Researcher: The target is a GNAT family N-acetyltransferase from Streptomycetaceae: MAEVFLRRLTRWQAEAQREAVADLYVEAYRGPSGEEFRERGAFLQRFAEHIQRPGFEMVIASDPALVGCAYGFPAERDGRLWQGFNGQIPRELEELTASGQVFVVAELMVLPTHRRGHVATRLQETLLLRSSAAMVVTLVDTANGAARSAVRAWGWQPTGRLLRSDDGEPEREAWSRGLAH

The starting minibinder is: QLFEELRRVAEQIRFARALLEELLEELRELEAYDEMNKSFRGRNGGEADEEAEEKREEREQVEANVKFVKRMIKRLERRYREAKRKIKAAISQ

Folding the sequences together gives this model.
Amino acid sequence: MAEVFLRRLTRWQAEAQREAVADLYVEAYRGPSGEEFRERGAFLQRFAEHIQRPGFEMVIASDPALVGCAYGFPAERDGRLWQGFNGQIPRELEELTASGQVFVVAELMVLPTHRRGHVATRLQETLLLRSSAAMVVTLVDTANGAARSAVRAWGWQPTGRLLRSDDGEPEREAWSRGLAH
Amino acid sequence: QLFEELRRVAEQIRFARALLEELLEELRELEAYDEMNKSFRGRNGGEADEEAEEKREEREQVEANVKFVKRMIKRLERRYREAKRKIKAAISQ
């Protein structure tokens, strides 16, 4: 059993790894064939934007090739993360967002070949280990039962749904957890 | 089957060696920064001390990562030799 090696990346290192991370994305979320090139390109564009966020953090898992990663950044203080939220955002989350105390896990993915080794758990823990935020949030596609099961197992709590703004966007659920310091 | 294992392990070694090269480059950059600071500024003041401590911790982490990957390479190289030995034995029968 080879041990999976976890490593934090600087912003520069994350940029250098962008093609490998895009390949990981396509393989980790592999669905019915035929859409991989469009999904890869959209991911690369999104990843380039995310890398530039103040406070971007990324951890990768290798064995020895890239087999997983997690990354995120602080939510913007203007509350843009919550656009489309159905109902009232919990007051604590609204206040923490305005004060820069909410960290968003933007991606967490592991190749199918490594999903039985607690790699996703280790990535999540390592990514958040140094966070100074009071709260972590992630948005889960409502159709993604595996992701929902994972965040529930990690003790995250459902916060609410974000209504889509057009027909092309999937509905998402917000899940959150307090961070101890 | 035996050839697939050999190919798979060879590919893993290539990735692990590439990873080691990245870490060694990072280590060289941290060592160069350390030598430059010794030459120009010394260790006066609280901010200089704090920066130096952060860089020392970073260097120690990179050194640990290098050691980890070197062990990984040794394990993979052992597996490669074992796979080669099995192929040689199968051909010789």
């Amino acid at each position: 059993m080879a041990e999976v090696f976890l490593r934090r990346l600087t912003r520069w290192q994350a940029e250098a790894q962008r093609e490998a991370v895009a390949d990981l994305y396509v393989e980790a979320y592999r669905g019915p064939s035929g859409e991989e090139f469009r999904e890869r390109g959209a991911f690369l564009q999104r990843f380039a934007e995310h890398i530039q966020r103040p406070g971007f953090e990324m951890v990768i898992a290798s064995d020895p090739a890239l087999v997983g990663c997690a990354y995120g950044f602080p939510a913007e203080r203007d509350g843009r993360l919550w656009q489309g939220f159905n109902g009232q955002i919990p007051r604590e989350l609204e206040e923490l967002t305005a004060s820069g105390q909410v960290f968003v896990v933007a991606e967490l993915m592991v190749l199918p070949t490594h999903r039985r080794g607690h790699v996703a758990t280790r990535l999540q823990e390592t990514l958040l280990l140094r966070s100074s935020a009071a709260m972590v949030v992630t948005l889960v596609d409502t159709a993604n039962g595996a992701a929902r099961s994972a965040v529930r197992a990690w003790g995250w709590q459902p916060t609410g749904r974000l209504l889509r703004s057009d027909d092309g966007e999937p509905e998402r659920e917000a899940w959150s957890r307090g961070l101890a310091h | 089957q035996l050839f697939e294992e050999l190919r798979r392990v060879a590919e893993q070694i290539r990735f692990a060696r590439a990873l080691l090269e990245e870490l060694l480059e990072e280590l060289r950059e941290l060592e160069a920064y350390d030598e430059m600071n010794k030459s120009f500024r010394g260790r006066n003041g609280g901010e200089a001390d704090e920066e130096a401590e952060e860089k020392r911790e970073e260097r120690e982490q990179v050194e640990a990562n290098v050691k980890f990957v070197k062990r990984m390479i040794k394990r993979l190289e052992r597996r490669y030799r074992e796979a080669k030995r099995k192929i040689k034995a199968a051909i010789s029968q």

All structures and binding effects here are model predictions, so experiments might show something different.

Does E22R+M72L make this a better or a worse binder?

Modeller: A worse one, by prediction. It reverses a charge in helix 1 and puts a branched side chain in helix 2. Neither the start nor the variant docks convincingly, so contacts cannot explain the drop. The start remains the working design.

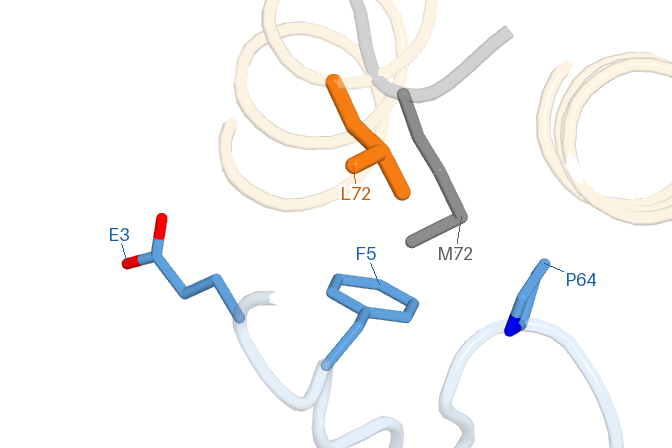
M72L with target E3, F5 and P64, showing the old side chain in gray, the new in orange and target residues in blue. These views use one predicted model apiece and draw its polar contacts as dashes; the text counts only contacts that most of the models share.

Researcher: Tell me if L19Y+E26Q compromises binding.

Modeller: Yes, predicted binding is compromised. Helix 1 gains an aromatic ring and loses a negative charge, but there is still no dependable placement to interpret.

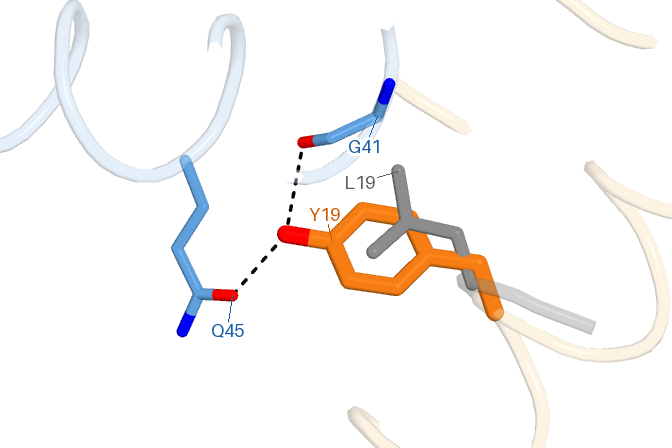
L19Y with target G41 and Q45, the old binder overlaid on the new pose.

Researcher: Could you tell me whether L23G+E26F improves affinity?

Modeller: No, computed affinity drops. Glycine may destabilize helix 1, though I cannot separate its effect from the phenylalanine's, and the binding arrangement remains uncertain.

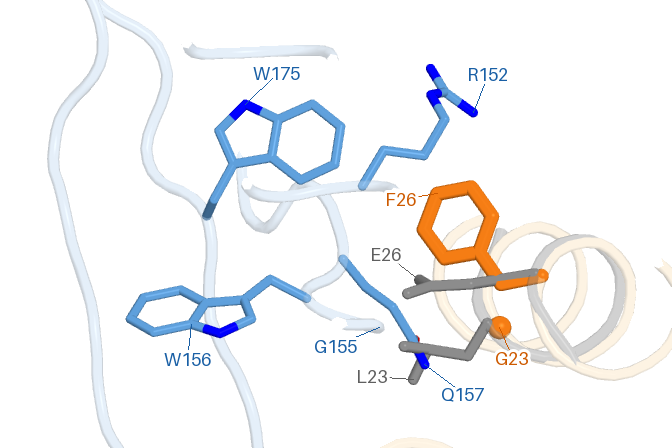
L23G+E26F with target R152, G155, W156, Q157 and W175, the old binder overlaid on the new pose.

Researcher: Is N65H+F68K an improvement or a regression over the working design?

Modeller: A predicted regression. Helix 2 trades an amide for histidine and a hydrophobic ring for a positive charge. There are no trustworthy contacts to explain it, and we keep the start.

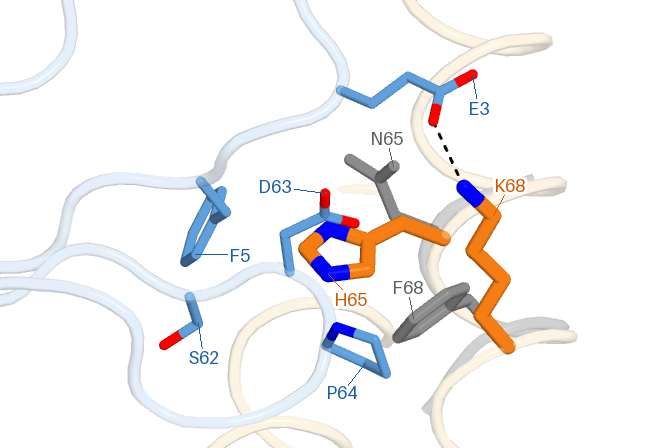
N65H+F68K with target E3, F5, S62, D63 and P64, the old binder overlaid on the new pose.

Researcher: How would binding shift with F15Q+L23I?

Modeller: It is predicted to strengthen greatly. The binder now settles into a well-defined position, with Q15 against target P64 and A65, and I23 against target F5. Glutamine may suit that target loop better than a bulky ring, while isoleucine offers the target's phenylalanine a hydrophobic partner. Either helix 1 replacement could be responsible, and both enter the working design.

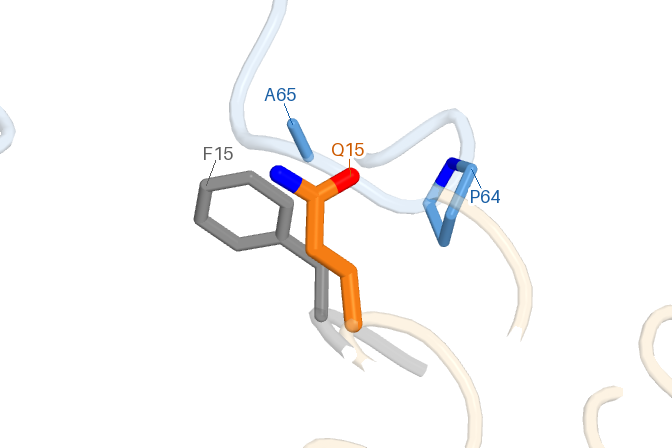
F15Q with target P64 and A65.

Researcher: Does R56K+F68H give a better or a worse binder than that?

Modeller: A worse one, as modelled. In helix 2, position 56 makes no lasting contact either way. Binder F68 lies across target E3, V4 and F5, whereas histidine reaches only F5. The smaller, more polar ring may cover this patch less well, even though binder R75 now rests against target E3.

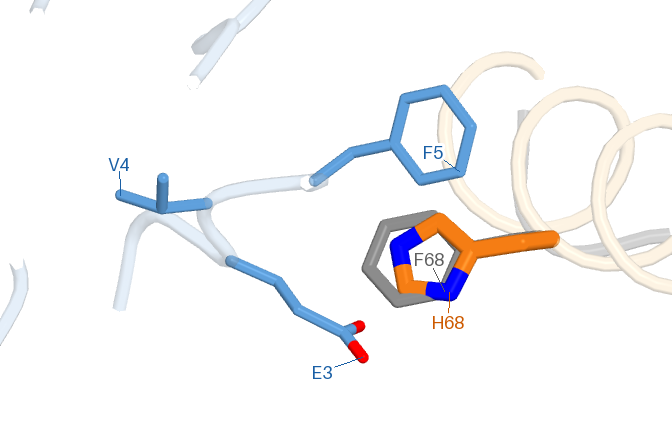
F68H with target E3, V4 and F5.

Researcher: Tell me if Q15I+I23M compromises binding.

Modeller: Yes, in the prediction it does. Binder position 15 still meets target P64 and A65, and position 23 still meets target F5, but binder E26 loses its salt bridge to target R7. The new shapes may shift helix 1, though neither replacement can be singled out.

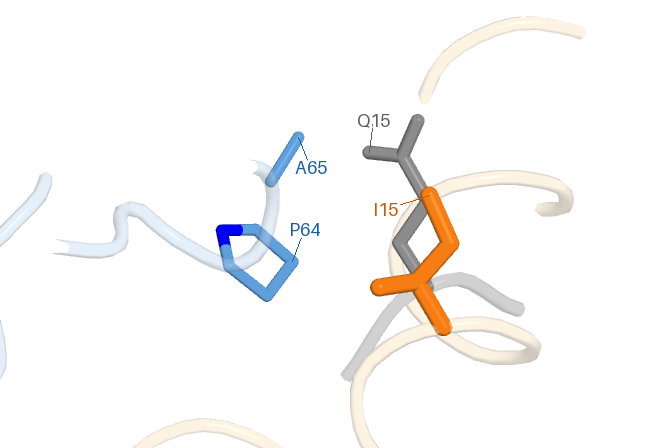
Q15I with target P64 and A65.

Researcher: Does A16I+E22Q improve affinity?

Modeller: No, expected affinity drops sharply, and the binder no longer has a reliable placement. In the working design's helix 1, A16 sits against target P64 and E22 forms a salt bridge with target R7. Isoleucine may crowd the proline, and neutral glutamine cannot preserve the charge pairing. Either or both could account for the loss.

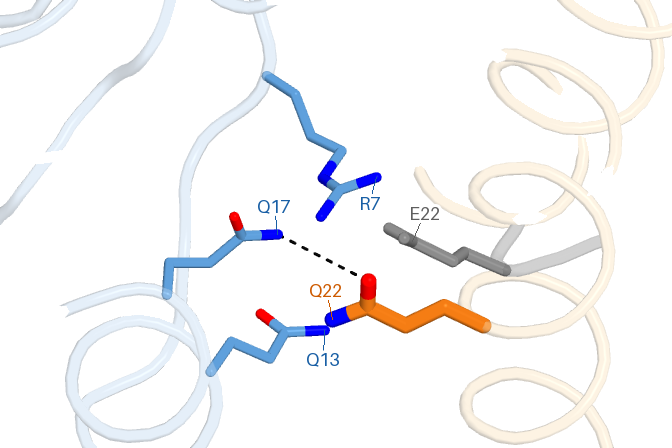
E22Q with target R7, Q13 and Q17.

Researcher: Is F68Y+M72Y an improvement or a regression?

Modeller: A large predicted regression. Beforehand, binder F68 covers target E3, V4 and F5, and binder M72 leans on target P64; afterwards, no convincing arrangement emerges. Perhaps this stretch of helix 2 has no room for an added hydroxyl, or for a rigid ring in place of flexible methionine.

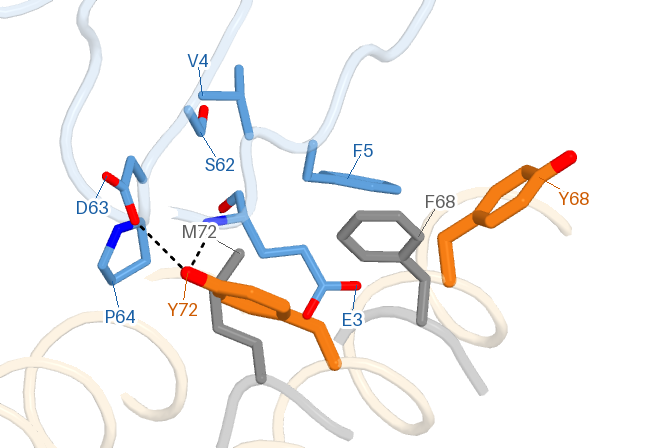
F68Y+M72Y with target E3, V4, F5, S62, D63 and P64.

Researcher: How would binding shift if the binder took on R17K+E58R?

Modeller: The model expects it to strengthen. Position 17 in helix 1 has no persistent target contact before or after. In helix 2, E58 had none either, but R58 hydrogen-bonds to target Q13 and the backbone of target R8. Arginine's reach and hydrogen-bond donors plausibly help, although it is not tested alone. The gain comes despite losing the salt bridge between binder E26 and target R7. Both replacements carry forward.

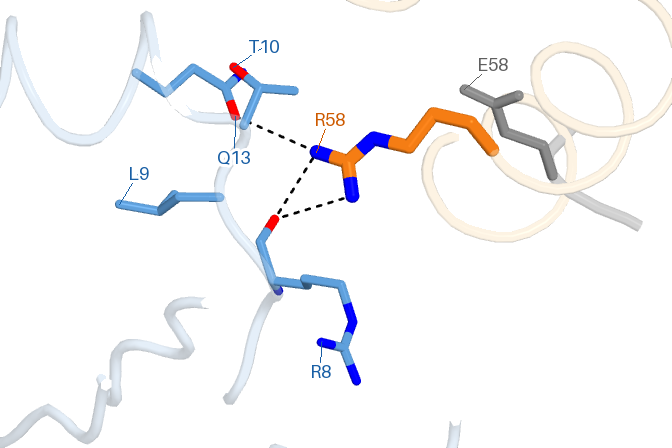
E58R with target R8, L9, T10 and Q13.

Researcher: Does Q61E+N65Y turn this into a better or a worse binder?

Modeller: A better binder, by prediction. In helix 2, Q61 had no stable partner, while E61 forms a salt bridge with target R8. Binder N65 touched only target F5; Y65 lies against target F5 and R7 and hydrogen-bonds to the backbone of target R8. Binder I23 also gains contact with target R7, while binder R58 comes near the like charge of target R8. The new charge pair and broader packing may together outweigh that repulsion. Both replacements join the working design.

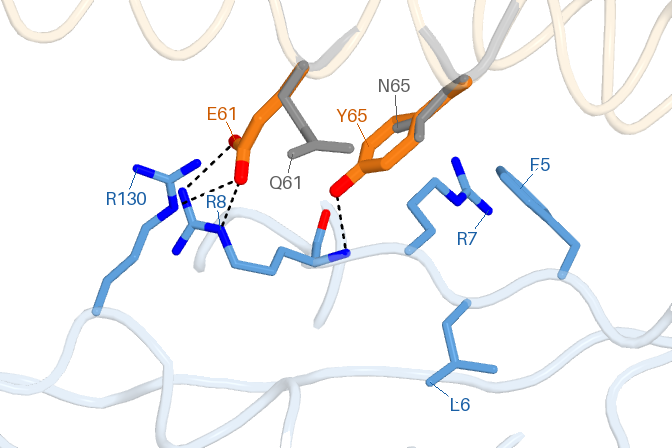
Q61E+N65Y with target F5, L6, R7, R8 and R130.

Researcher: Tell me if L19I+F68H compromises binding.

Modeller: No, predicted binding is about the same. Binder position 19 moves from target F5 to P64, and H68 keeps target F5 but gives up E3 and V4. Meanwhile, binder Q15 picks up target A65 and binder M72 picks up target F5. These contacts may compensate, which could explain why F68H fares differently here than alongside R56K. The working design is unchanged.

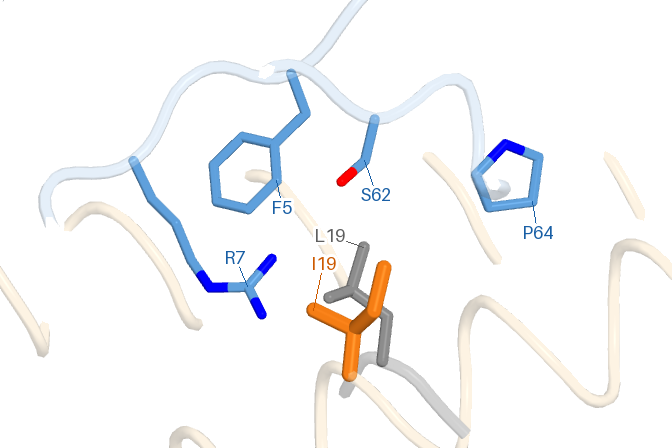
L19I with target F5, R7, S62 and P64.

Researcher: Could you tell me whether E61A+Y65W improves affinity?

Modeller: No, computed affinity falls steeply, and the docking becomes uncertain. Alanine cannot make E61's salt bridge to target R8. Tryptophan is bulkier than Y65 and lacks its hydroxyl, so it may disturb both the fit against target F5 and R7 and the backbone hydrogen bond. Their separate costs are unknown.

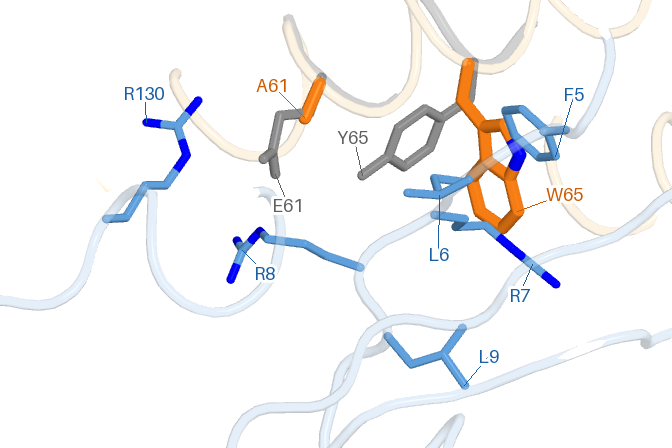
E61A+Y65W with target F5, L6, R7, R8, L9 and R130, the variant overlaid on the earlier design's pose.

Researcher: Is R43P+F68Q an improvement or a regression?

Modeller: Neither; it is predicted to perform on par. Position 43 lies in a binder loop and has no sustained target contact with either side chain. Q68 retains target F5 while losing E3 and V4, suggesting that this working design can manage without a ring there. Neither replacement is kept.

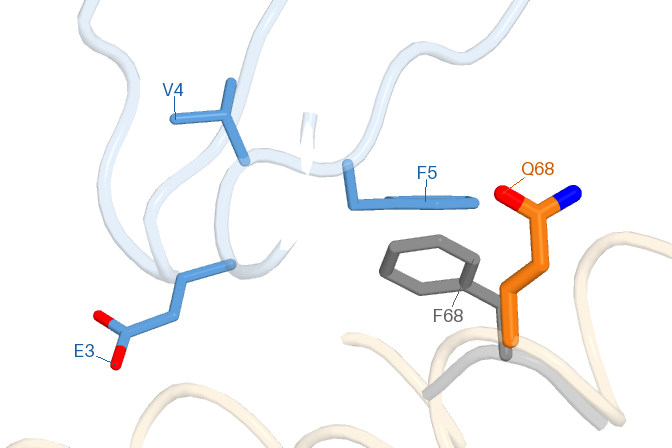
F68Q with target E3, V4 and F5.

Researcher: How would binding shift with E26T+R75N?

Modeller: It is predicted to weaken greatly, leaving no dependable placement. E26 in helix 1 hydrogen-bonds to target Q13, while R75 in helix 2 only grazes target E3. Threonine may be too short to keep that bond, and both new residues favor helices less, but these modest contacts do not fully explain so large a loss.

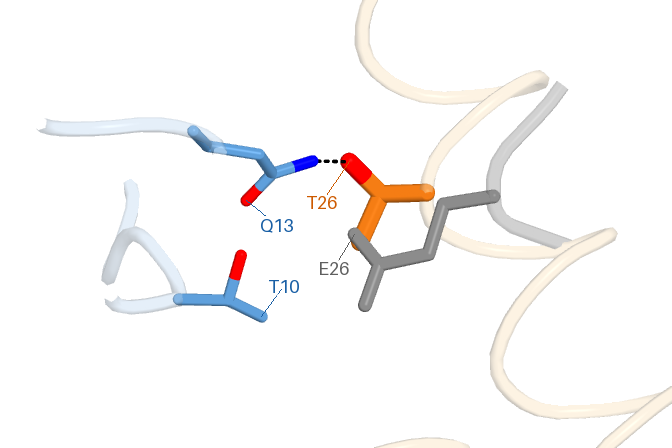
E26T with target T10 and Q13.

Researcher: Which design is best overall?

Modeller: The one carrying F15Q+R17K+L23I+E58R+Q61E+N65Y, which has a confidently modelled interface and is predicted to bind far better than the start: QLFEELRRVAEQIRQAKALLEEILEELRELEAYDEMNKSFRGRNGGEADEEAEEKRERREEVEAYVKFVKRMIKRLERRYREAKRKIKAAISQ

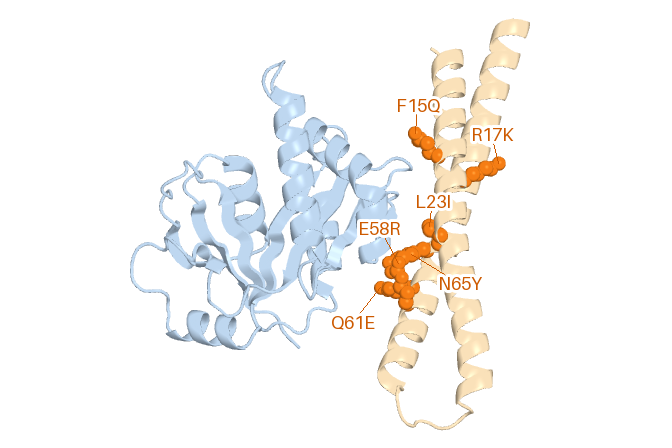
The whole final complex, with the target in pale blue, the binder in pale orange and side chains that differ from the start as orange spheres.

Researcher: What does this target want from a binder?

Modeller: The predictions favor two helices that cover target F5 and P64, with polar anchors alongside. Target F5 takes hydrophobic or aromatic partners: binder L19, I23, Y65, F68 and V69. Target P64 takes the binder's glutamines Q12 and Q15, small A16 and flexible M72.

For anchors, they favor acidic side chains at binder positions 22 and 61, facing target R7 and R8. Long polar side chains, binder E26 and R58, reach target Q13, while binder R58 and Y65 hydrogen-bond to the backbone of target R8.

They disfavor added bulk at binder positions 16 and 72, tryptophan at 65, and removing the acids at 22, 26 or 61, though each warning rests on paired replacements. Once the anchors are present, position 68 appears to tolerate a smaller polar side chain that still touches target F5.